# Reading the interface between a minibinder and PqqA binding protein

The target, PqqA binding protein from Pseudomonadota: MTTPVAADACPRVSRRFRLQWEDAQNAWVLLYPEGMVKLNQSAGEILRRCDGSRTVSAIVADLEQAFGASGLADDVAKFLELARAQQWVEL

The starting design, a 66-residue minibinder: GNGWPPYIQATIYDKRGDEIETITISKDGKVTRKIEPMSPEARKEYDELVDKNSDLFKEYDKEANQ

Structure prediction before any mutation:
Amino acid sequence: MTTPVAADACPRVSRRFRLQWEDAQNAWVLLYPEGMVKLNQSAGEILRRCDGSRTVSAIVADLEQAFGASGLADDVAKFLELARAQQWVEL
Amino acid sequence: GNGWPPYIQATIYDKRGDEIETITISKDGKVTRKIEPMSPEARKEYDELVDKNSDLFKEYDKEANQ
């Protein structure tokens, strides 16, 4: 699937994964039976907001406010395209 | 001031433990993928997480393997 992620989509981390904070790694991780995905700060902050209740545009606005940043829409959308392709999130 | 990291990165560890895949999305949207042998540090990190979460891996592996 190469369709761009729509701003009004409501991403949710797939139930196949457990999103968990790991103190020893100082990072969010996705856990699943075949392995794990270690996430840097930006990846983790996006995915922890992907609970199916917020649109992509709302997630972007929240991140921009939380980090004092602007222009995050392209970053978030691009990451969610990857996450959908990897089956980490459902849209 | 902006506290947002300059890139988005995810590192995929296979439970069989041979390789990792690092996927990086740069600020300009460029996606790079690098597959490399698991370093001693990465293997230690992976083993610690598997051990800490062994209840998840044990139960699911038994069902999947048999």

The binder's first strand pairs with the target backbone along M36, K38 and N40. On one side, the binder's opening loop and second strand cover target helices bearing L72, F79 and L82. On the other, the binder's helix crosses the target sheet toward a loop running from Y32 to G35.

All structures and outcomes here come from computational prediction, and none has been confirmed by experiment. Each trial is compared with the working design, the best sequence up to that point. Substitutions are always in the binder, and target residues are labelled as such.

## The paired strand and the edges of the site

Trial 1 combines G1Q/T11D. G1 only grazes target F67, while T11, in the first strand, shares a backbone hydrogen bond with target K38. Swapped into the working design, the pair leaves predicted binding about the same and is not kept. Q1 reaches target A69 and the backbone of target S70, to no evident benefit. D11 preserves the strand pairing, which needs no side-chain atoms.

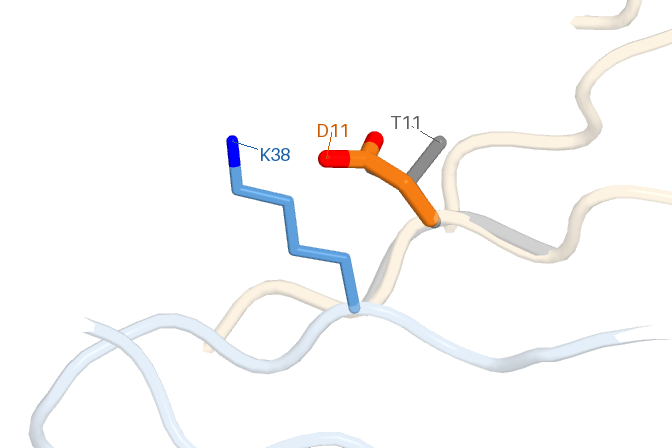
T11D beside target K38, with the old side chain in gray, the new one in orange and target residues in blue. Dashes in these pictures mark polar contacts in a single prediction; a bond that most other predictions lack is treated as absent in the text.

Trial 2 makes Y60I near the end of the helix, where the tyrosine rests on target P33. Y60I leaves an equally good binder in the prediction, and Y60 stays. The isoleucine touches target R18, L31, Y32 and P33, while binder D61 meets target P33 and binder E63 forms a salt bridge with target R18. Added contacts do not necessarily make a better interface.

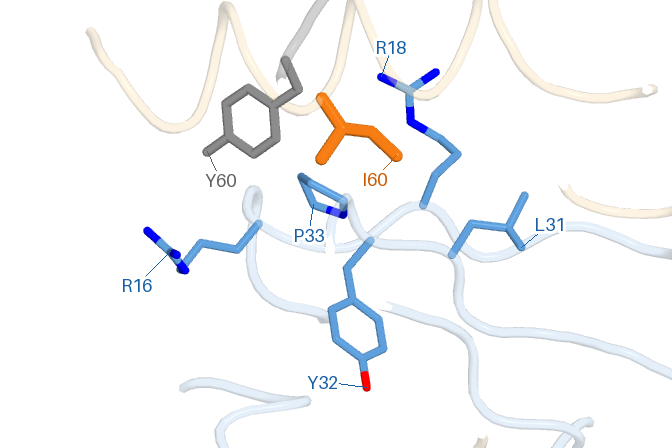
Y60I with target R16, R18, L31, Y32 and P33, the old binder laid onto the new pose.

Trial 3 places G29N in the third strand, where the glycine just brushes target K78. Predicted binding with G29N holds, and the substitution is set aside. The asparagine only skims target D74, D75 and K78, so it probably lies too far out to contribute.

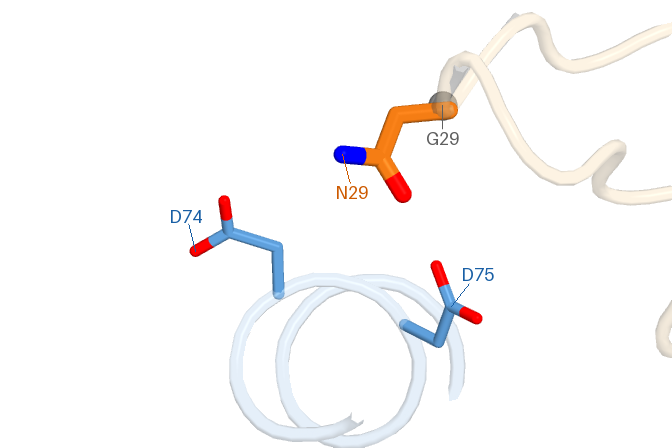
G29N with target D74 and D75.

Trial 4 joins K27R/E45K. Loop residue K27 forms a salt bridge with target D75. Helix residue E45 forms one with target K38 and also lies against target Q25. Following K27R/E45K, the modelled complex is about equally stable, and neither is kept. R27 retains its bridge, K45 loses target K38, and binder D55 gains a bridge to target R18. Either these changes offset each other or the bridge from E45 matters little.

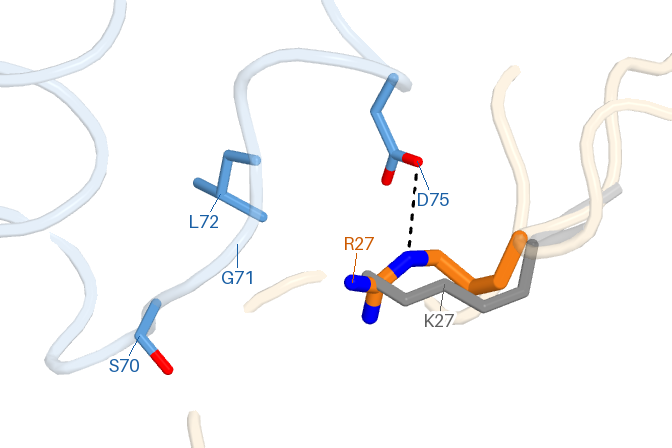
K27R with target S70, G71, L72 and D75.

Trial 5 tests W4Y/T11Y. W4, in the opening loop, nestles among target S42, I46, L63, F67 and L72, and T11 pairs with the backbone of target K38. When you put W4Y/T11Y into the binder, predicted affinity holds, so the working design stands. The smaller Y4 reaches only target F67 and L72, while Y11 keeps the backbone bond and also leans on target K38. A loss at one site could be masking a gain at the other.

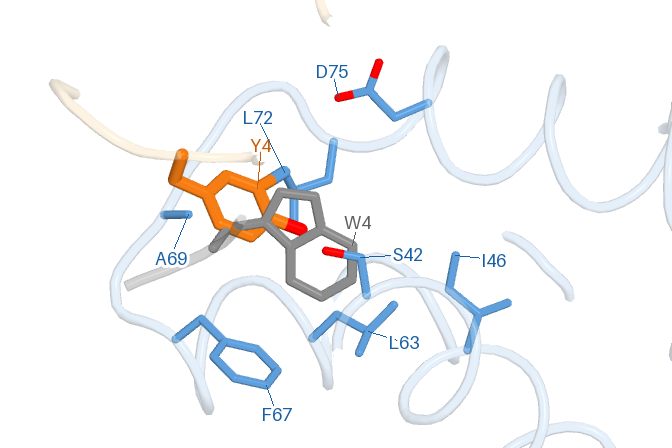
W4Y among target S42, I46, L63, F67, A69, L72 and D75.

## The target loops around P33 and A69

Trial 6 makes Y60N, replacing the ring that rests on target P33 with a short amide. Swapped into the working design, Y60N does not appreciably alter predicted binding and is not kept. N60 still touches target P33, and binder F57 settles against target Y32. In this sequence, position 60 appears not to need a ring.

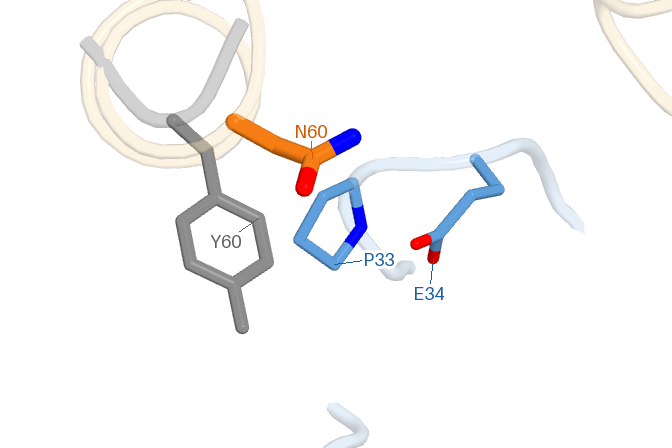
Y60N with target P33 and E34.

Trial 7 introduces K15R in the loop after the first strand. K15 lies against target E34, and their backbones are hydrogen-bonded. K15R leaves the design a stronger binder in the prediction and is carried forward. The arginine keeps those contacts and adds a hydrogen bond to the backbone of target P33, while binder Y60 now reaches target L31. Arginine's broad guanidinium group is well suited to donating to backbone carbonyls, which may help secure this loop.

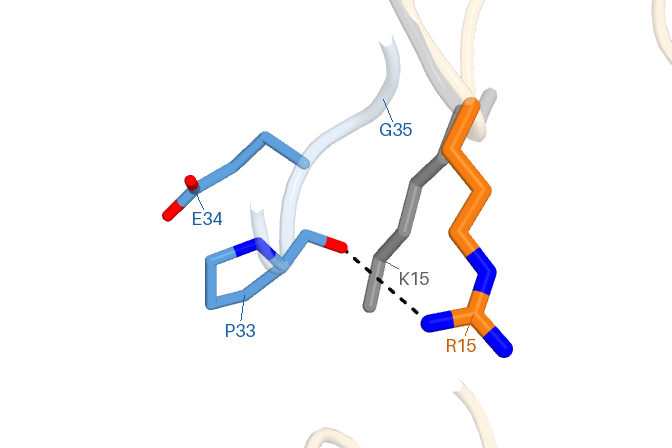
K15R with target P33, E34 and G35.

Trial 8 puts N2I into the opening loop, where the asparagine touches target A69. Computed binding with N2I holds, and N2 stays. The isoleucine makes only glancing contact with target F67, and binder E45 gains a hydrogen bond to target Q25. The added hydrophobic group apparently finds no pocket to fill.

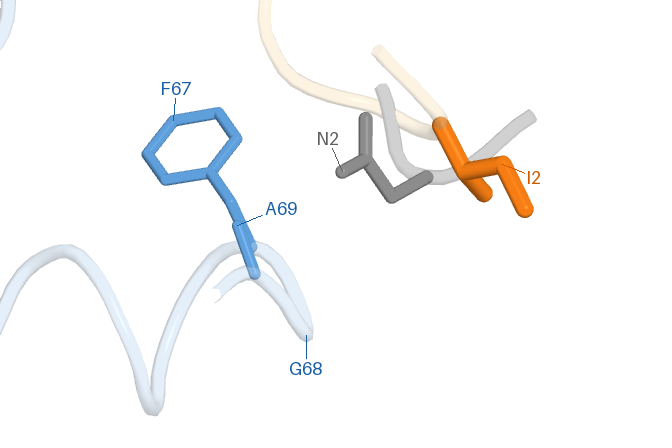
N2I with target F67, G68 and A69.

Trial 9 adds a hydroxyl to a helix side chain through F57Y. The phenylalanine sits loosely beside target L31, Y32, P33 and G35. Following F57Y, the complex is predicted to be more stable, and Y57 joins R15 in the working design. The tyrosine hydrogen-bonds to the backbone of target G35 and rests on target M36, while binder L49 gains contact with target Q25. The hydroxyl probably anchors a ring that previously had little to hold.

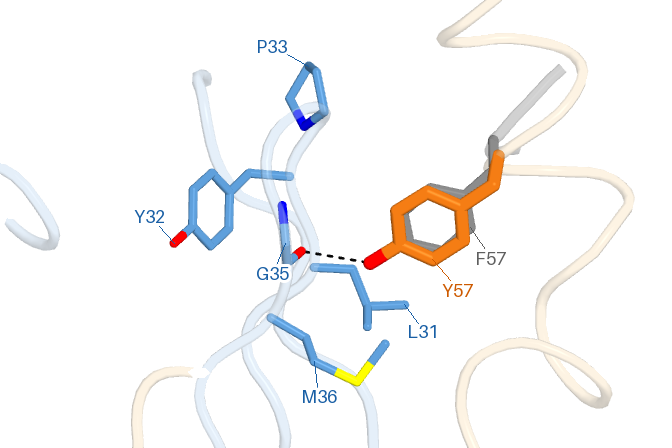
F57Y with target L31, Y32, P33, G35 and M36.

Trial 10 applies Y60N to this updated sequence, in which Y60 hydrogen-bonds to the backbone of target L31 and lies against target Y32 and P33. When you put Y60N into the binder, predicted affinity falls, so Y60 stays. N60 has no consistent contact with the target, and binder Y57 comes away from target M36. The same substitution is neutral in trial 6. With R15 and Y57 present, Y60 seems to be better seated and so has more to lose.

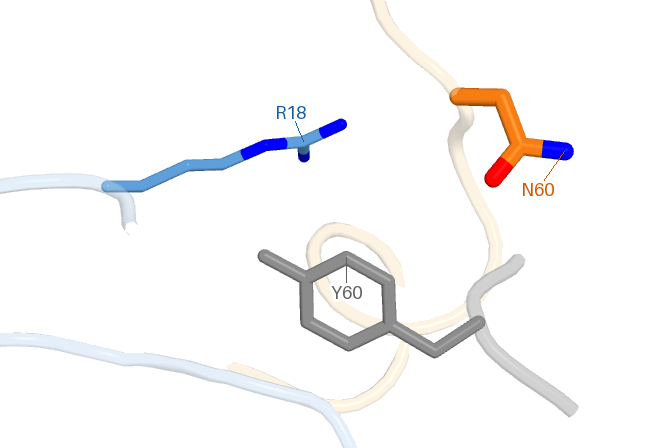
Y60N with target R18, the old binder laid onto the new pose.

Trial 11 makes Y60F, removing only the hydroxyl from the tyrosine that bonds to target L31. Swapped into the working design, Y60F impairs predicted binding and is dropped. The ring still covers target L31, Y32 and P33, but the hydrogen bond is gone. Along the helix, Y46 and L56 gain contacts while L49 and Y57 lose some. The hydroxyl likely matters both for its own bond and for how the helix sits.

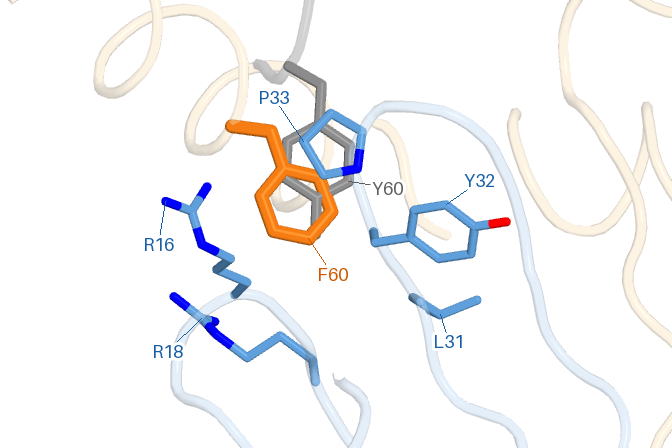
Y60F with target R16, R18, L31, Y32 and P33.

Trial 12 tests R15Y. The arginine bonds to the backbone of target P33 and E34 and lies along target E34 and G35. R15Y leaves a weaker binder in the prediction, so R15 remains. The tyrosine keeps the contacts with target E34 but lacks the bond to target P33, much as lysine does. That shared deficit suggests the bond is the source of arginine's advantage.

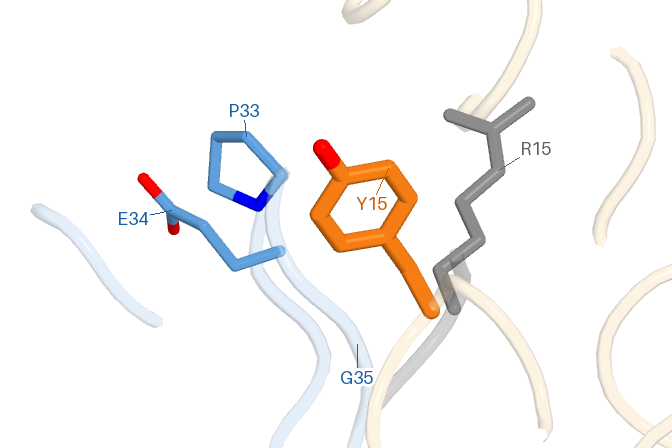
R15Y with target P33, E34 and G35.

## The binder helix across the target sheet

Trial 13 makes L49W in the helix, where the leucine touches target E22, Q25 and M36. Predicted binding with L49W worsens sharply, and it is dropped. The tryptophan keeps those neighbours and extends to target V29 and L31, but binder N53 loses a hydrogen bond to target E22 and binder Y57 leaves target M36. The bulky indole may wedge the helix out of its preferred position.

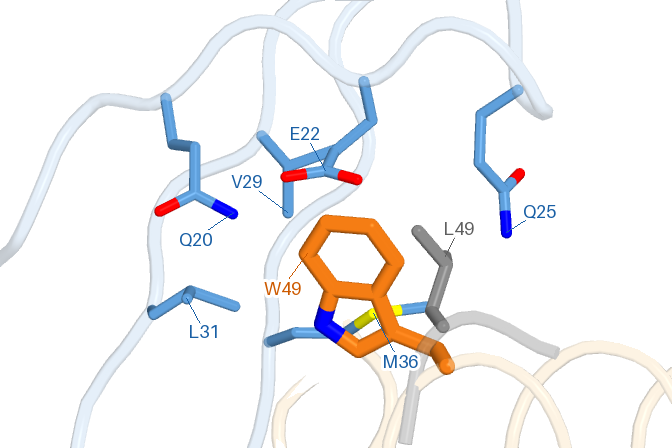
L49W with target Q20, E22, Q25, V29, L31 and M36.

Trial 14 combines I23F/Y60V. I23, in the second strand, touches target L82, and Y60 holds the target from L31 to P33. Following I23F/Y60V, the modelled complex is far less stable, and neither is kept. F23 adds contact with target Q86, while V60 reaches only target P33. Binder I8 gains a contact, but N2, W4 and I25 all lose interactions. Losing the Y60 hydrogen bond plausibly contributes, though its effect cannot be separated from that of the larger F23.

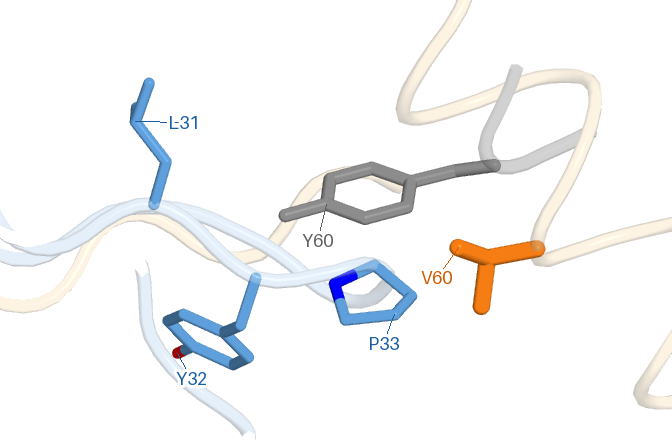
Y60V with target L31, Y32 and P33.

Trial 15 pairs G1S/Y57S. G1 has no lasting target contact, whereas Y57 bonds to target G35 and rests on target M36. When you put G1S/Y57S into the binder, predicted affinity falls steeply, and the pair is dropped. Neither serine engages the target, and binder Y60 loses both its bond to target L31 and its contact with target Y32. Y57S is the likelier cause, although it is not tested alone. The pattern suggests that Y57 helps position Y60.

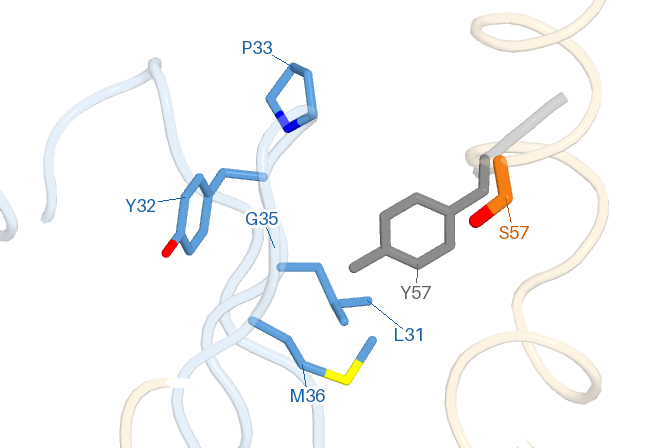
Y57S with target L31, Y32, P33, G35 and M36.

Trial 16 changes neighbouring helix turns with Y46L/L49V. Both old residues touch target M36, and L49 also meets target E22 and Q25. Swapped into the working design, Y46L/L49V boosts predicted binding, and both are carried forward. Each new residue still touches target M36, and V49 retains target Q25. Binder Y13 gains a backbone hydrogen bond to target Y32, and binder L56 meets target R18.

Smaller side chains may let the helix settle more comfortably, which would fit the L49W result, but neither substitution can be credited alone. Binder Y57 loses contact with target M36 here too, so that loss by itself is a poor explanation for the earlier setbacks.

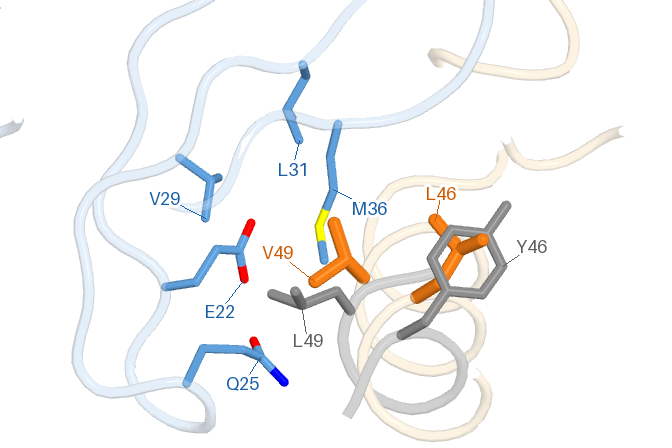
Y46L/L49V with target E22, Q25, V29, L31 and M36.

## The binder's opening loop

Trial 17 makes Y7N just before the first strand, where the Y7 backbone hydrogen-bonds to target N40 and S42. Y7N leaves an equally good binder by prediction and is not kept. The asparagine makes the same bonds, probably because they depend on the path of the main chain more than on the ring.

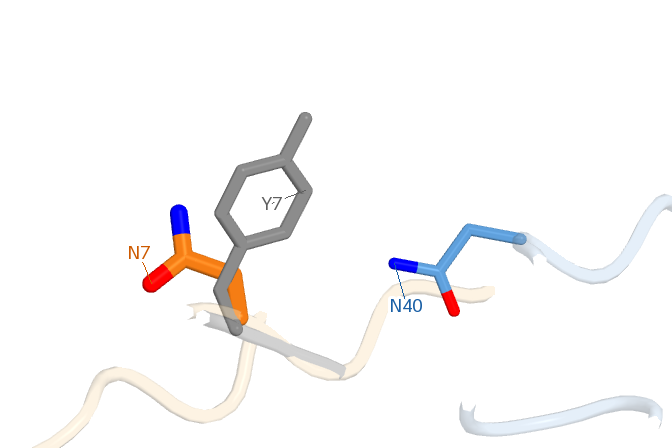
Y7N with target N40.

Trial 18 tests G3Y, at a glycine that only brushes target Q41 and F67. Predicted binding with G3Y holds, and G3 stays. The tyrosine is just as loosely associated with those residues, suggesting that its ring finds little useful surface.

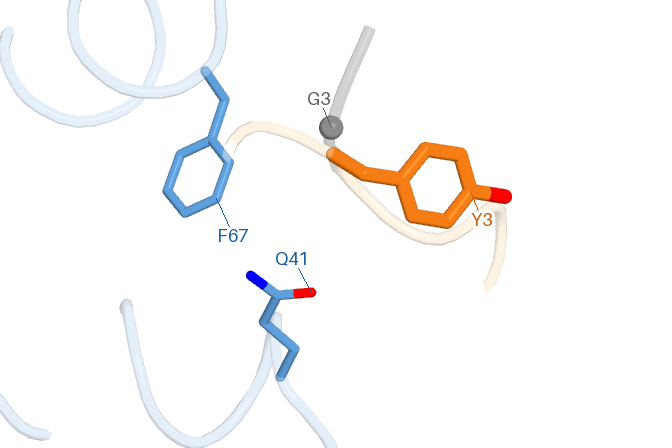
G3Y with target Q41 and F67.

## The interface as a whole

The best design overall comes from trial 16 and carries K15R/Y46L/L49V/F57Y. It is predicted to bind far better than the start, and its interface is modelled with confidence.

Its sequence: GNGWPPYIQATIYDRRGDEIETITISKDGKVTRKIEPMSPEARKELDEVVDKNSDLYKEYDKEANQ

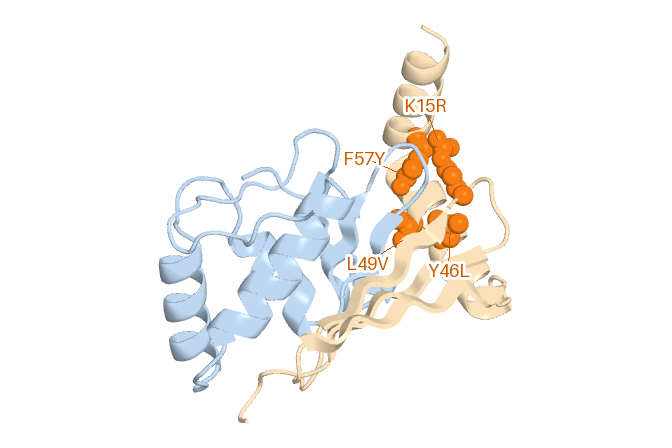
The final complex, with the target in pale blue, the binder in pale orange and the side chains that differ from the start as orange spheres.

The predictions favor a binder that pairs a strand with the target and then grips the exposed target backbone from L31 to G35. That grip works best with long hydrogen-bonding side chains: R15 for target P33, Y57 for target G35 and Y60 for target L31. The tyrosines appear to work together. Over target M36, the preferred combination is compact and aliphatic, with L46 and V49.

Binder W4, I8, I12, I23 and I25 supply hydrophobic contacts in both the starting and final models, though none is tested alone. Binder positions 1, 2, 3, 7, 11 and 29 tolerate the substitutions tried without predicted gain.

The predictions argue against tryptophan at binder position 49, against exchanging R15 for lysine or tyrosine, and against shortening Y57 or Y60 or removing their hydroxyls once both engage the target backbone.